User: What is the target, and where is its site?

Model: It is a bacterial DUF2188 domain-containing protein. The site spans a helix rich in lysine and arginine, plus neighbouring strands and loops.

User: Here is the target: MRNEHHVVPNAKGGWDIKKPNVQSTLGHYSTKKEAVNQARIMSRSAQSELVIHNKNGQIAAKDSHGHDPRSSKG

And the starting design, a 94-residue minibinder: MSKAEIKRVFFRYARRLKALAEAGDYRRARRLARRMAREIERLVKATGLGEKDDELEDMEVDASVLADMVRKARGPRGARRVIRQVDRTIKQFQ

Computed backbone of the complex, before any changes:
């Protein structure tokens, strides 16, 4: 099971945060900026890969927040 | 400024970021990426169309995300990730 958070456009407007294999939306936001900001917080907390989509359906970016033993360097 | 002009500004920054990442000049790449994100945000805001134009919204957010990726990039693997992201972004907004 992939540890990912996806920011995807909603056909009825706005943006959803979704995880693979989870049917329900983790959050819905009116702007992409808000959705990405919240998804980044979730992704850091879960140490997941953040996958951001564009409205055209393509993947815009992948930003890993995976395990990093150097997180304590302040 | 028109959407086409903003896209040209975006492409100009993206090409320079790619070149700096290829050269391993991460300090300059990080500085340029921050400037790009701020400037694209400013230009999109000035249109008054930010959230209402899908492409402008995508472009503004994608510039910010790219800057964050450049900031965190380390070593050759980080550089390749940045380069791939730049290529993806240019292709999406052509």
């Amino acid at each position: 099971m992939r540890n990912e958070h996806h920011v995807v456009p909603n056909a009825k407007g706005g943006w959803d945060i979704k995880k693979p294999n989870v049917q329900s939306t983790l959050g819905h936001y009116s702007t992409k900026k808000e959705a990405v900001n919240q998804a980044r917080i979730m992704s850091r907390s879960a140490q997941s890969e953040l996958v951001i989509h564009n409205k055209n359906g393509q993947i815009a970016a992948k930003d890993s927040h995976g395990h990093d033993p150097r997180s304590s360097k302040g | 400024m028109s959407k086409a002009e903003i896209k040209r500004v975006f492409f100009r920054y993206a090409r320079r970021l790619k070149a700096l990442a290829e050269a391993g000049d991460y300090r300059r790449a990080r500085r340029l990426a921050r400037r790009m994100a701020r400037e694209i945000e400013r230009l999109v805001k000035a249109t008054g169309l930010g959230e209402k134009d899908d492409e402008l919204e995508d472009m503004e957010v994608d510039a910010s995300v790219l800057a964050d990726m450049v900031r965190k990039a380390r070593g050759p693997r980080g550089a390749r990730r940045v380069i791939r992201q730049v290529d993806r972004t240019i292709k999406q907004f052509q």

How are edits to the binder judged?

Model: Each variant is compared with the working design, the best so far. All structures and binding effects are computed by a model rather than measured.

User: Is V65F an improvement?

Model: No, a predicted step backward. Val65, on the binder's third helix, rests against target Ile52. Phenylalanine also reaches target Leu50, Ala61, Lys62 and Asp63, but may crowd the site.

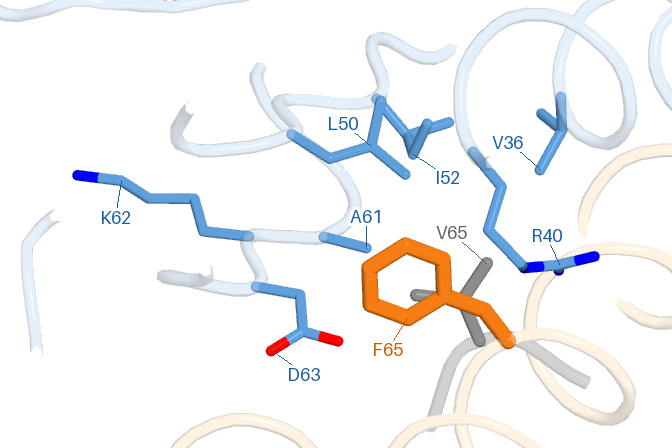
V65F near target Ile52 and Asp63, with the old side chain gray, the new one orange and target residues blue. Here and below, any dashes link polar atoms that lie close in one sampled model; the text follows the consensus of the predictions, so the two can differ.

User: Judge Q92S: does binding drop?

Model: No, predicted binding holds steady. Gln92, on the binder's fourth helix, hydrogen-bonds to target Asn54, Gln58 and the Ile59 backbone. Serine only grazes that loop, so those bonds seem dispensable. The edit is not kept.

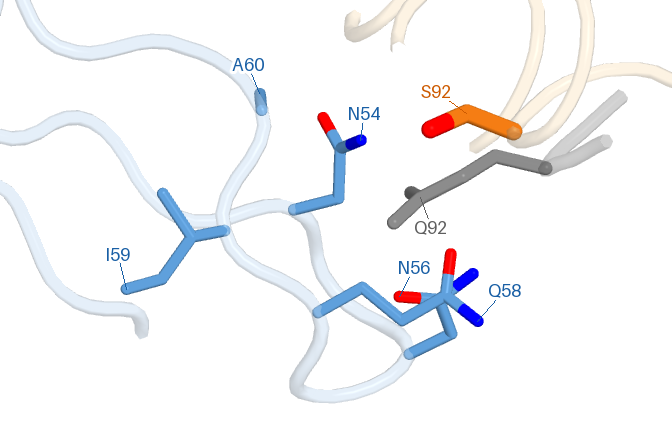
Q92S near target Asn54, Gln58 and Ile59.

User: Does D58M cost any binding?

Model: Yes, the predicted loss is large. Asp58, on the binder's third helix, forms a salt bridge with target Lys32 and a hydrogen bond to the Lys55 backbone. Methionine makes neither, and binder Val61 and Val65 lose some packing, suggesting that the aspartate anchors the helix.

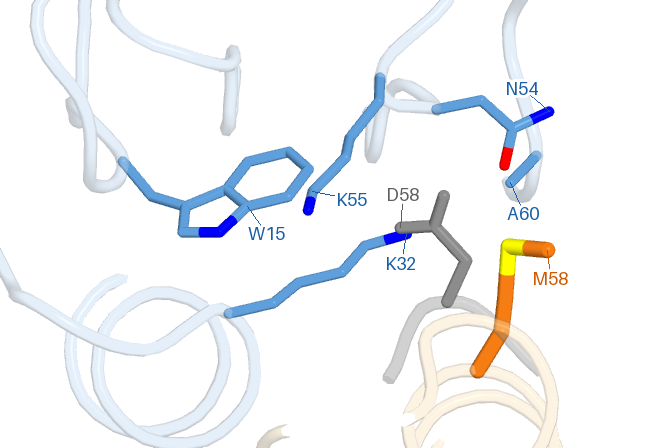
D58M near target Lys32, Asn54 and Lys55.

User: With E57F as the only difference, would binding stay the same?

Model: No, it is predicted to fall sharply. Binder Glu57, also on the third helix, lies against target Lys32 and hydrogen-bonds to its backbone. A phenyl ring cannot make that bond, but the variant has no reliable modelled placement, so the cause is uncertain.

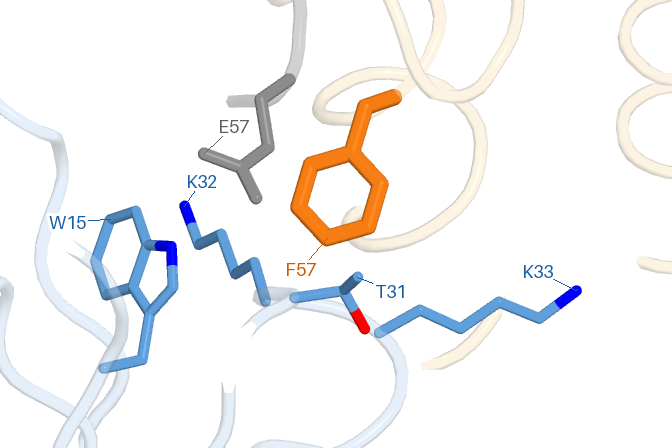
E57F near target Thr31, Lys32 and Lys33.

User: Does Q85Y improve on the working design?

Model: No, it is predicted to be worse. Gln85, on the binder's fourth helix, touches target Ala61 and hydrogen-bonds to the Ala60 backbone. Tyrosine keeps only the packing, so the missing bond may explain the decline.

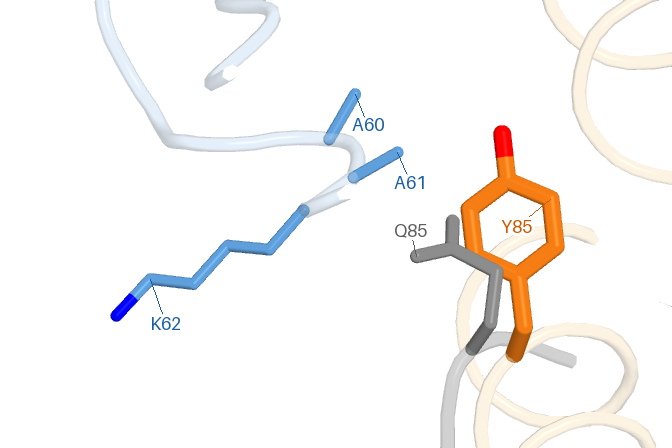
Q85Y near target Ala60 and Ala61.

User: Does binding drop with E60D?

Model: No, predicted binding climbs. Glu60, on the binder's third helix, only brushes target Lys33, whereas aspartate settles against it in a salt bridge. The shorter side chain probably places the charge better. E60D joins the working design.

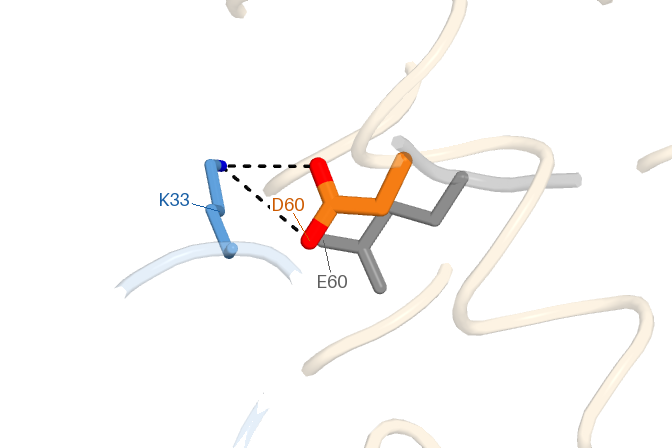
E60D beside target Lys33.

User: Does E41Y cost anything?

Model: No, modelled binding holds. Glu41, on the binder's second helix, forms a salt bridge with target Lys33, which tyrosine hardly contacts. Binder Asp60 may make that bridge redundant. The working design keeps glutamate.

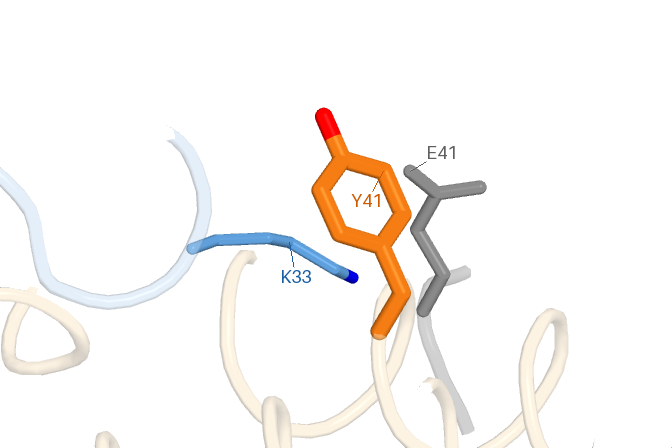
E41Y beside target Lys33.

User: Would binding stay the same with E41P?

Model: No, it is expected to decrease. The bridge to target Lys33 goes again, but tyrosine loses it harmlessly, so proline's tendency to disrupt helices is the likelier cause.

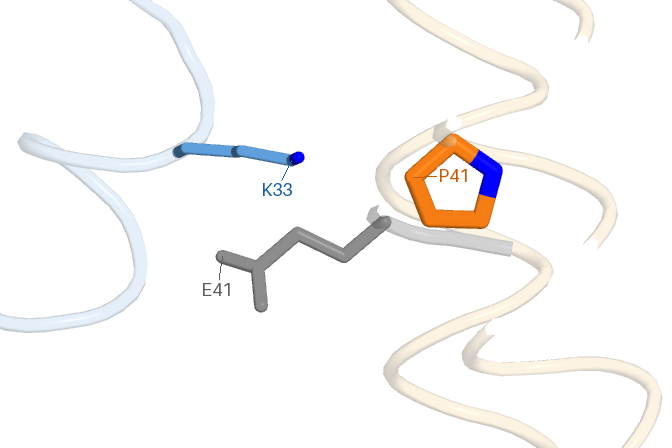
E41P beside target Lys33.

User: Is S64L an improvement?

Model: No, the predictions are roughly equal, so it is set aside. Ser64, on the binder's third helix, skims target Lys33 and Arg40. Leucine leans on that lysine while binder Asp60 loses its packing there, perhaps an even trade.

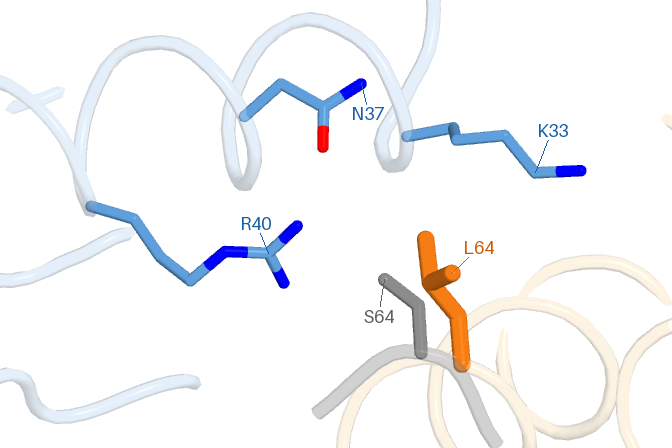
S64L near target Lys33, Asn37 and Arg40.

User: Judge V61M: does binding drop?

Model: Yes, predicted binding drops steeply. Val61, on the binder's third helix, nestles against target Lys32, Lys33 and Val36. Methionine touches the same residues, so the contacts don't explain it. The space may suit only a compact side chain.

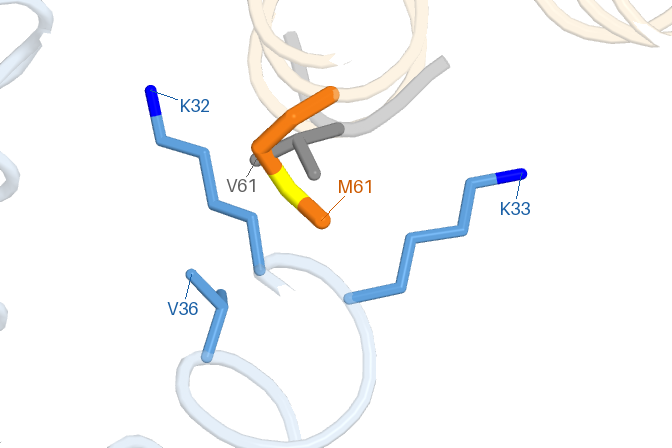
V61M near target Lys32, Lys33 and Val36.

User: Is there a cost to V70A?

Model: No, it gains predicted binding and is carried forward. Neither residue at this third-helix position makes lasting target contact. However, binder Ser64 now hydrogen-bonds to target Arg40, and binder Val65 meets target Asp63. Alanine may let the helix settle differently.

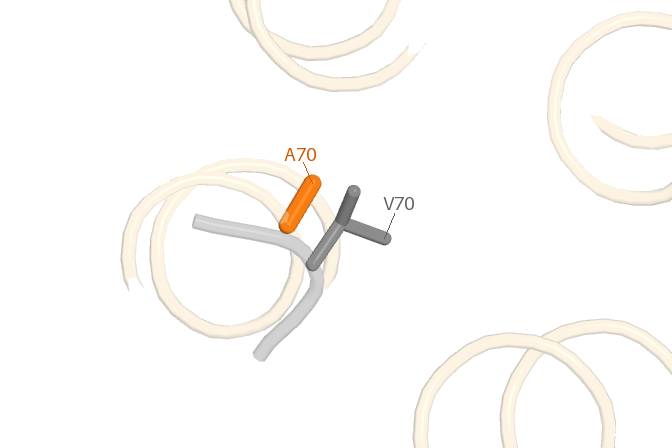
V70A, with no target residue close enough to draw.

User: With E51N and Q85A together, would binding stay the same?

Model: No, it is predicted to decrease. Binder loop position 51 touches target Thr31 either way, while alanine at 85 gives up the contacts with target Ala60 and Ala61. That echoes Q85Y, though neither edit is isolated here.

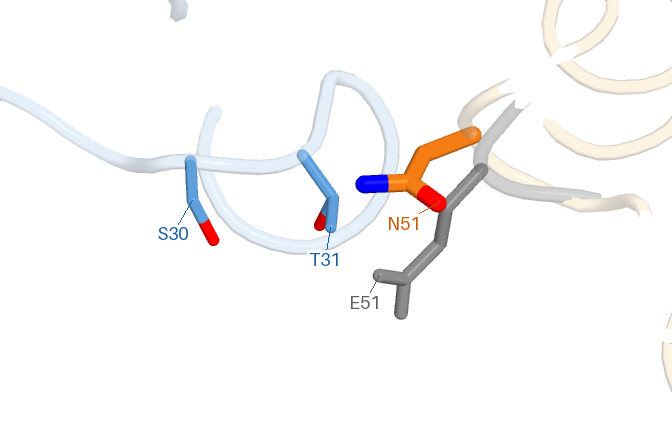
E51N near target Ser30 and Thr31.

User: Is D60Y with Q92N an improvement?

Model: No, a computed step backward. Tyrosine forfeits the salt bridge to target Lys33. Binder Gln92 by now only grazes target Asn54, while asparagine meets target Gln58 and bonds to the Ile59 backbone. The lost bridge may outweigh this, but other contacts shift too.

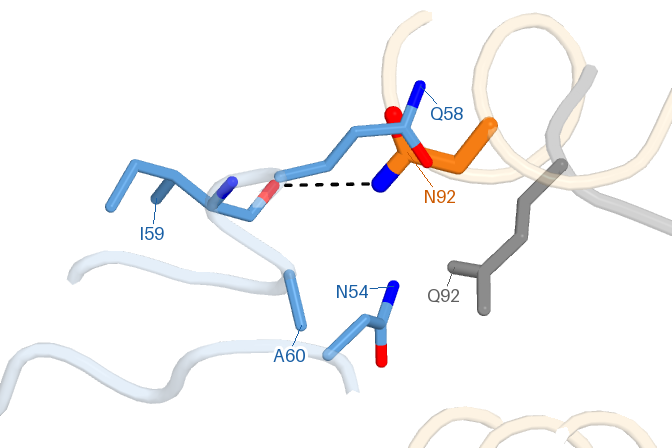
Q92N near target Asn54, Gln58 and Ile59.

User: Does binding drop with D68G and K72V?

Model: Yes, predicted binding drops. On the third helix, binder Asp68 pairs with target Arg40 and Arg44, binder Lys72 pairs with target Asp63, and both hydrogen-bond to target His65. Neither replacement holds any steady contact, and glycine may also loosen the helix. Their effects can't be separated.

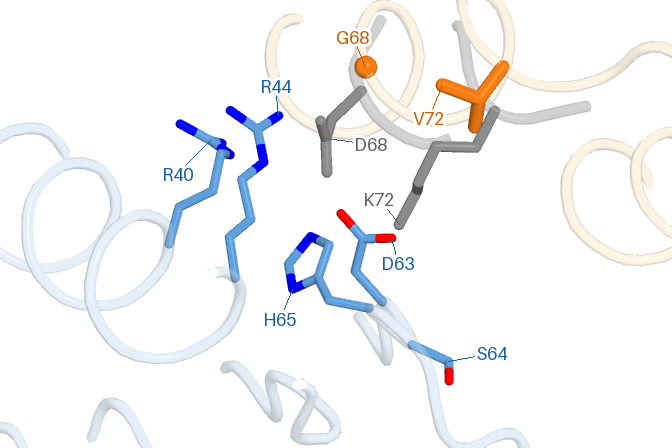
D68G and K72V near target Arg40, Arg44, Asp63 and His65.

User: Do E51G and D62Q cost anything?

Model: No, they gain modelled binding, and both are kept. Glycine gives up most of the binder loop's contact with target Thr31. Binder Asp62, on the third helix, starts out bridged to target Lys32 but by now merely brushes Ala60; the longer glutamine hydrogen-bonds to that alanine's backbone. Binder Glu57 also gains contacts with target Thr31 and the Lys33 backbone. Either edit could be responsible.

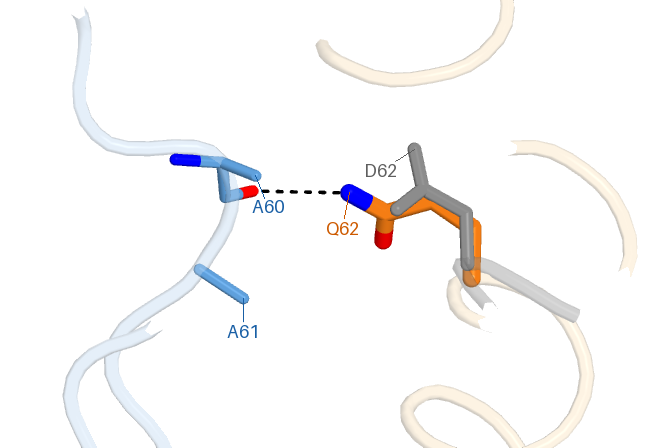
D62Q near target Ala60 and Ala61.

User: Would D60N with Q62Y leave binding the same?

Model: No, it is expected to weaken. Neutral asparagine still touches target Lys33 but loses the salt bridge. Tyrosine trades the target Ala60 backbone bond for hydrogen bonds to Lys32 and Asn54 and packing against Ala60 and Ala61. Lost charge, added bulk or both may be at fault.

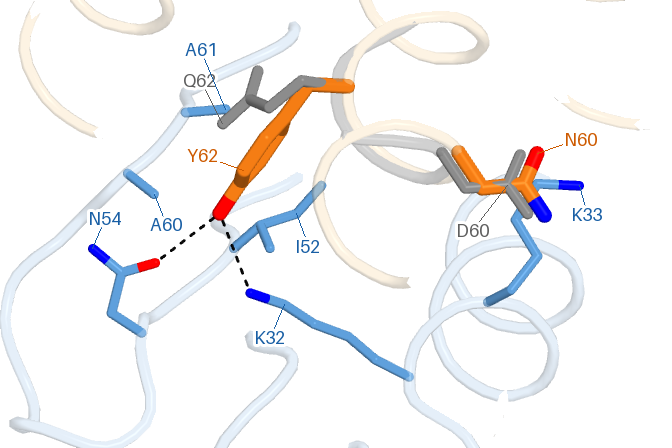
Q62Y and D60N near target Lys32, Lys33, Asn54 and Ala60.

User: Is D60W with R88M an improvement?

Model: No, it is predicted to be about equal, and neither is kept. Tryptophan lies against target Lys33 without a salt bridge. On the binder's fourth helix, methionine loses Arg88's hydrogen bond to the target Ala60 backbone. The contacts don't explain why this is tolerated, though the broad ring against lysine might compensate.

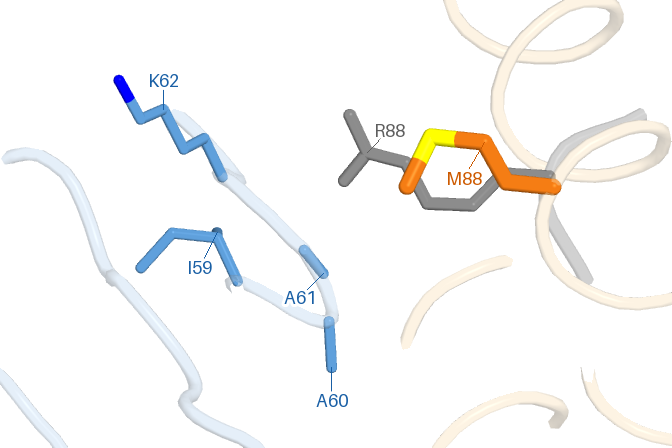
R88M near target Ile59 and Ala60.

User: Which design is best overall?

Model: The one carrying E51G, E60D, D62Q and V70A. It is predicted to bind far better than the start, with a confidently modelled interface: MSKAEIKRVFFRYARRLKALAEAGDYRRARRLARRMAREIERLVKATGLGGKDDELEDMDVQASVLADMARKARGPRGARRVIRQVDRTIKQFQ

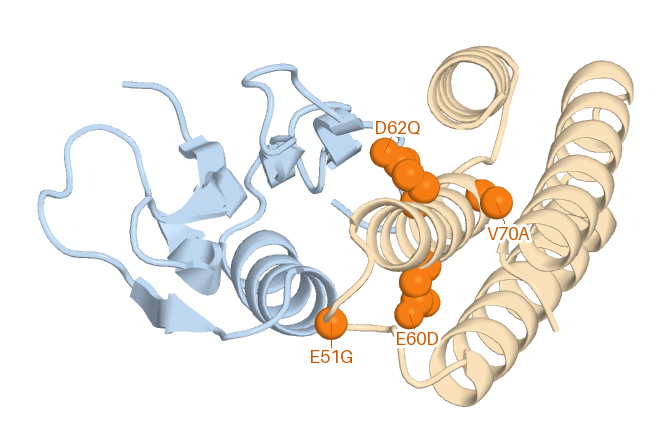
The final complex, target pale blue and binder pale orange, with side chains that differ from the start as orange spheres.

User: What does this target want from a binder?

Model: The predictions favor a third helix that meets target Lys32 and Lys33 with acidic side chains around a compact hydrophobic one: binder Glu57, Asp58 and Asp60 around Val61. Aspartate beats glutamate at 60, though tryptophan is tolerated alongside R88M.

Farther along the binder, they favor valine over phenylalanine at 65, alanine at 70, and Asp68 with Lys72 to match the target's charges. Binder Gln85 and Gln62 hydrogen-bond to the target's strand backbone, with Gln62 favored as a pair with Gly51. Binder positions 41, 64 and 92 appear more forgiving.

They argue against larger nonpolar side chains at 57, 58 and 61 above all, and also against tyrosine at 85, proline at 41, and stripping the charges from 68 and 72 together.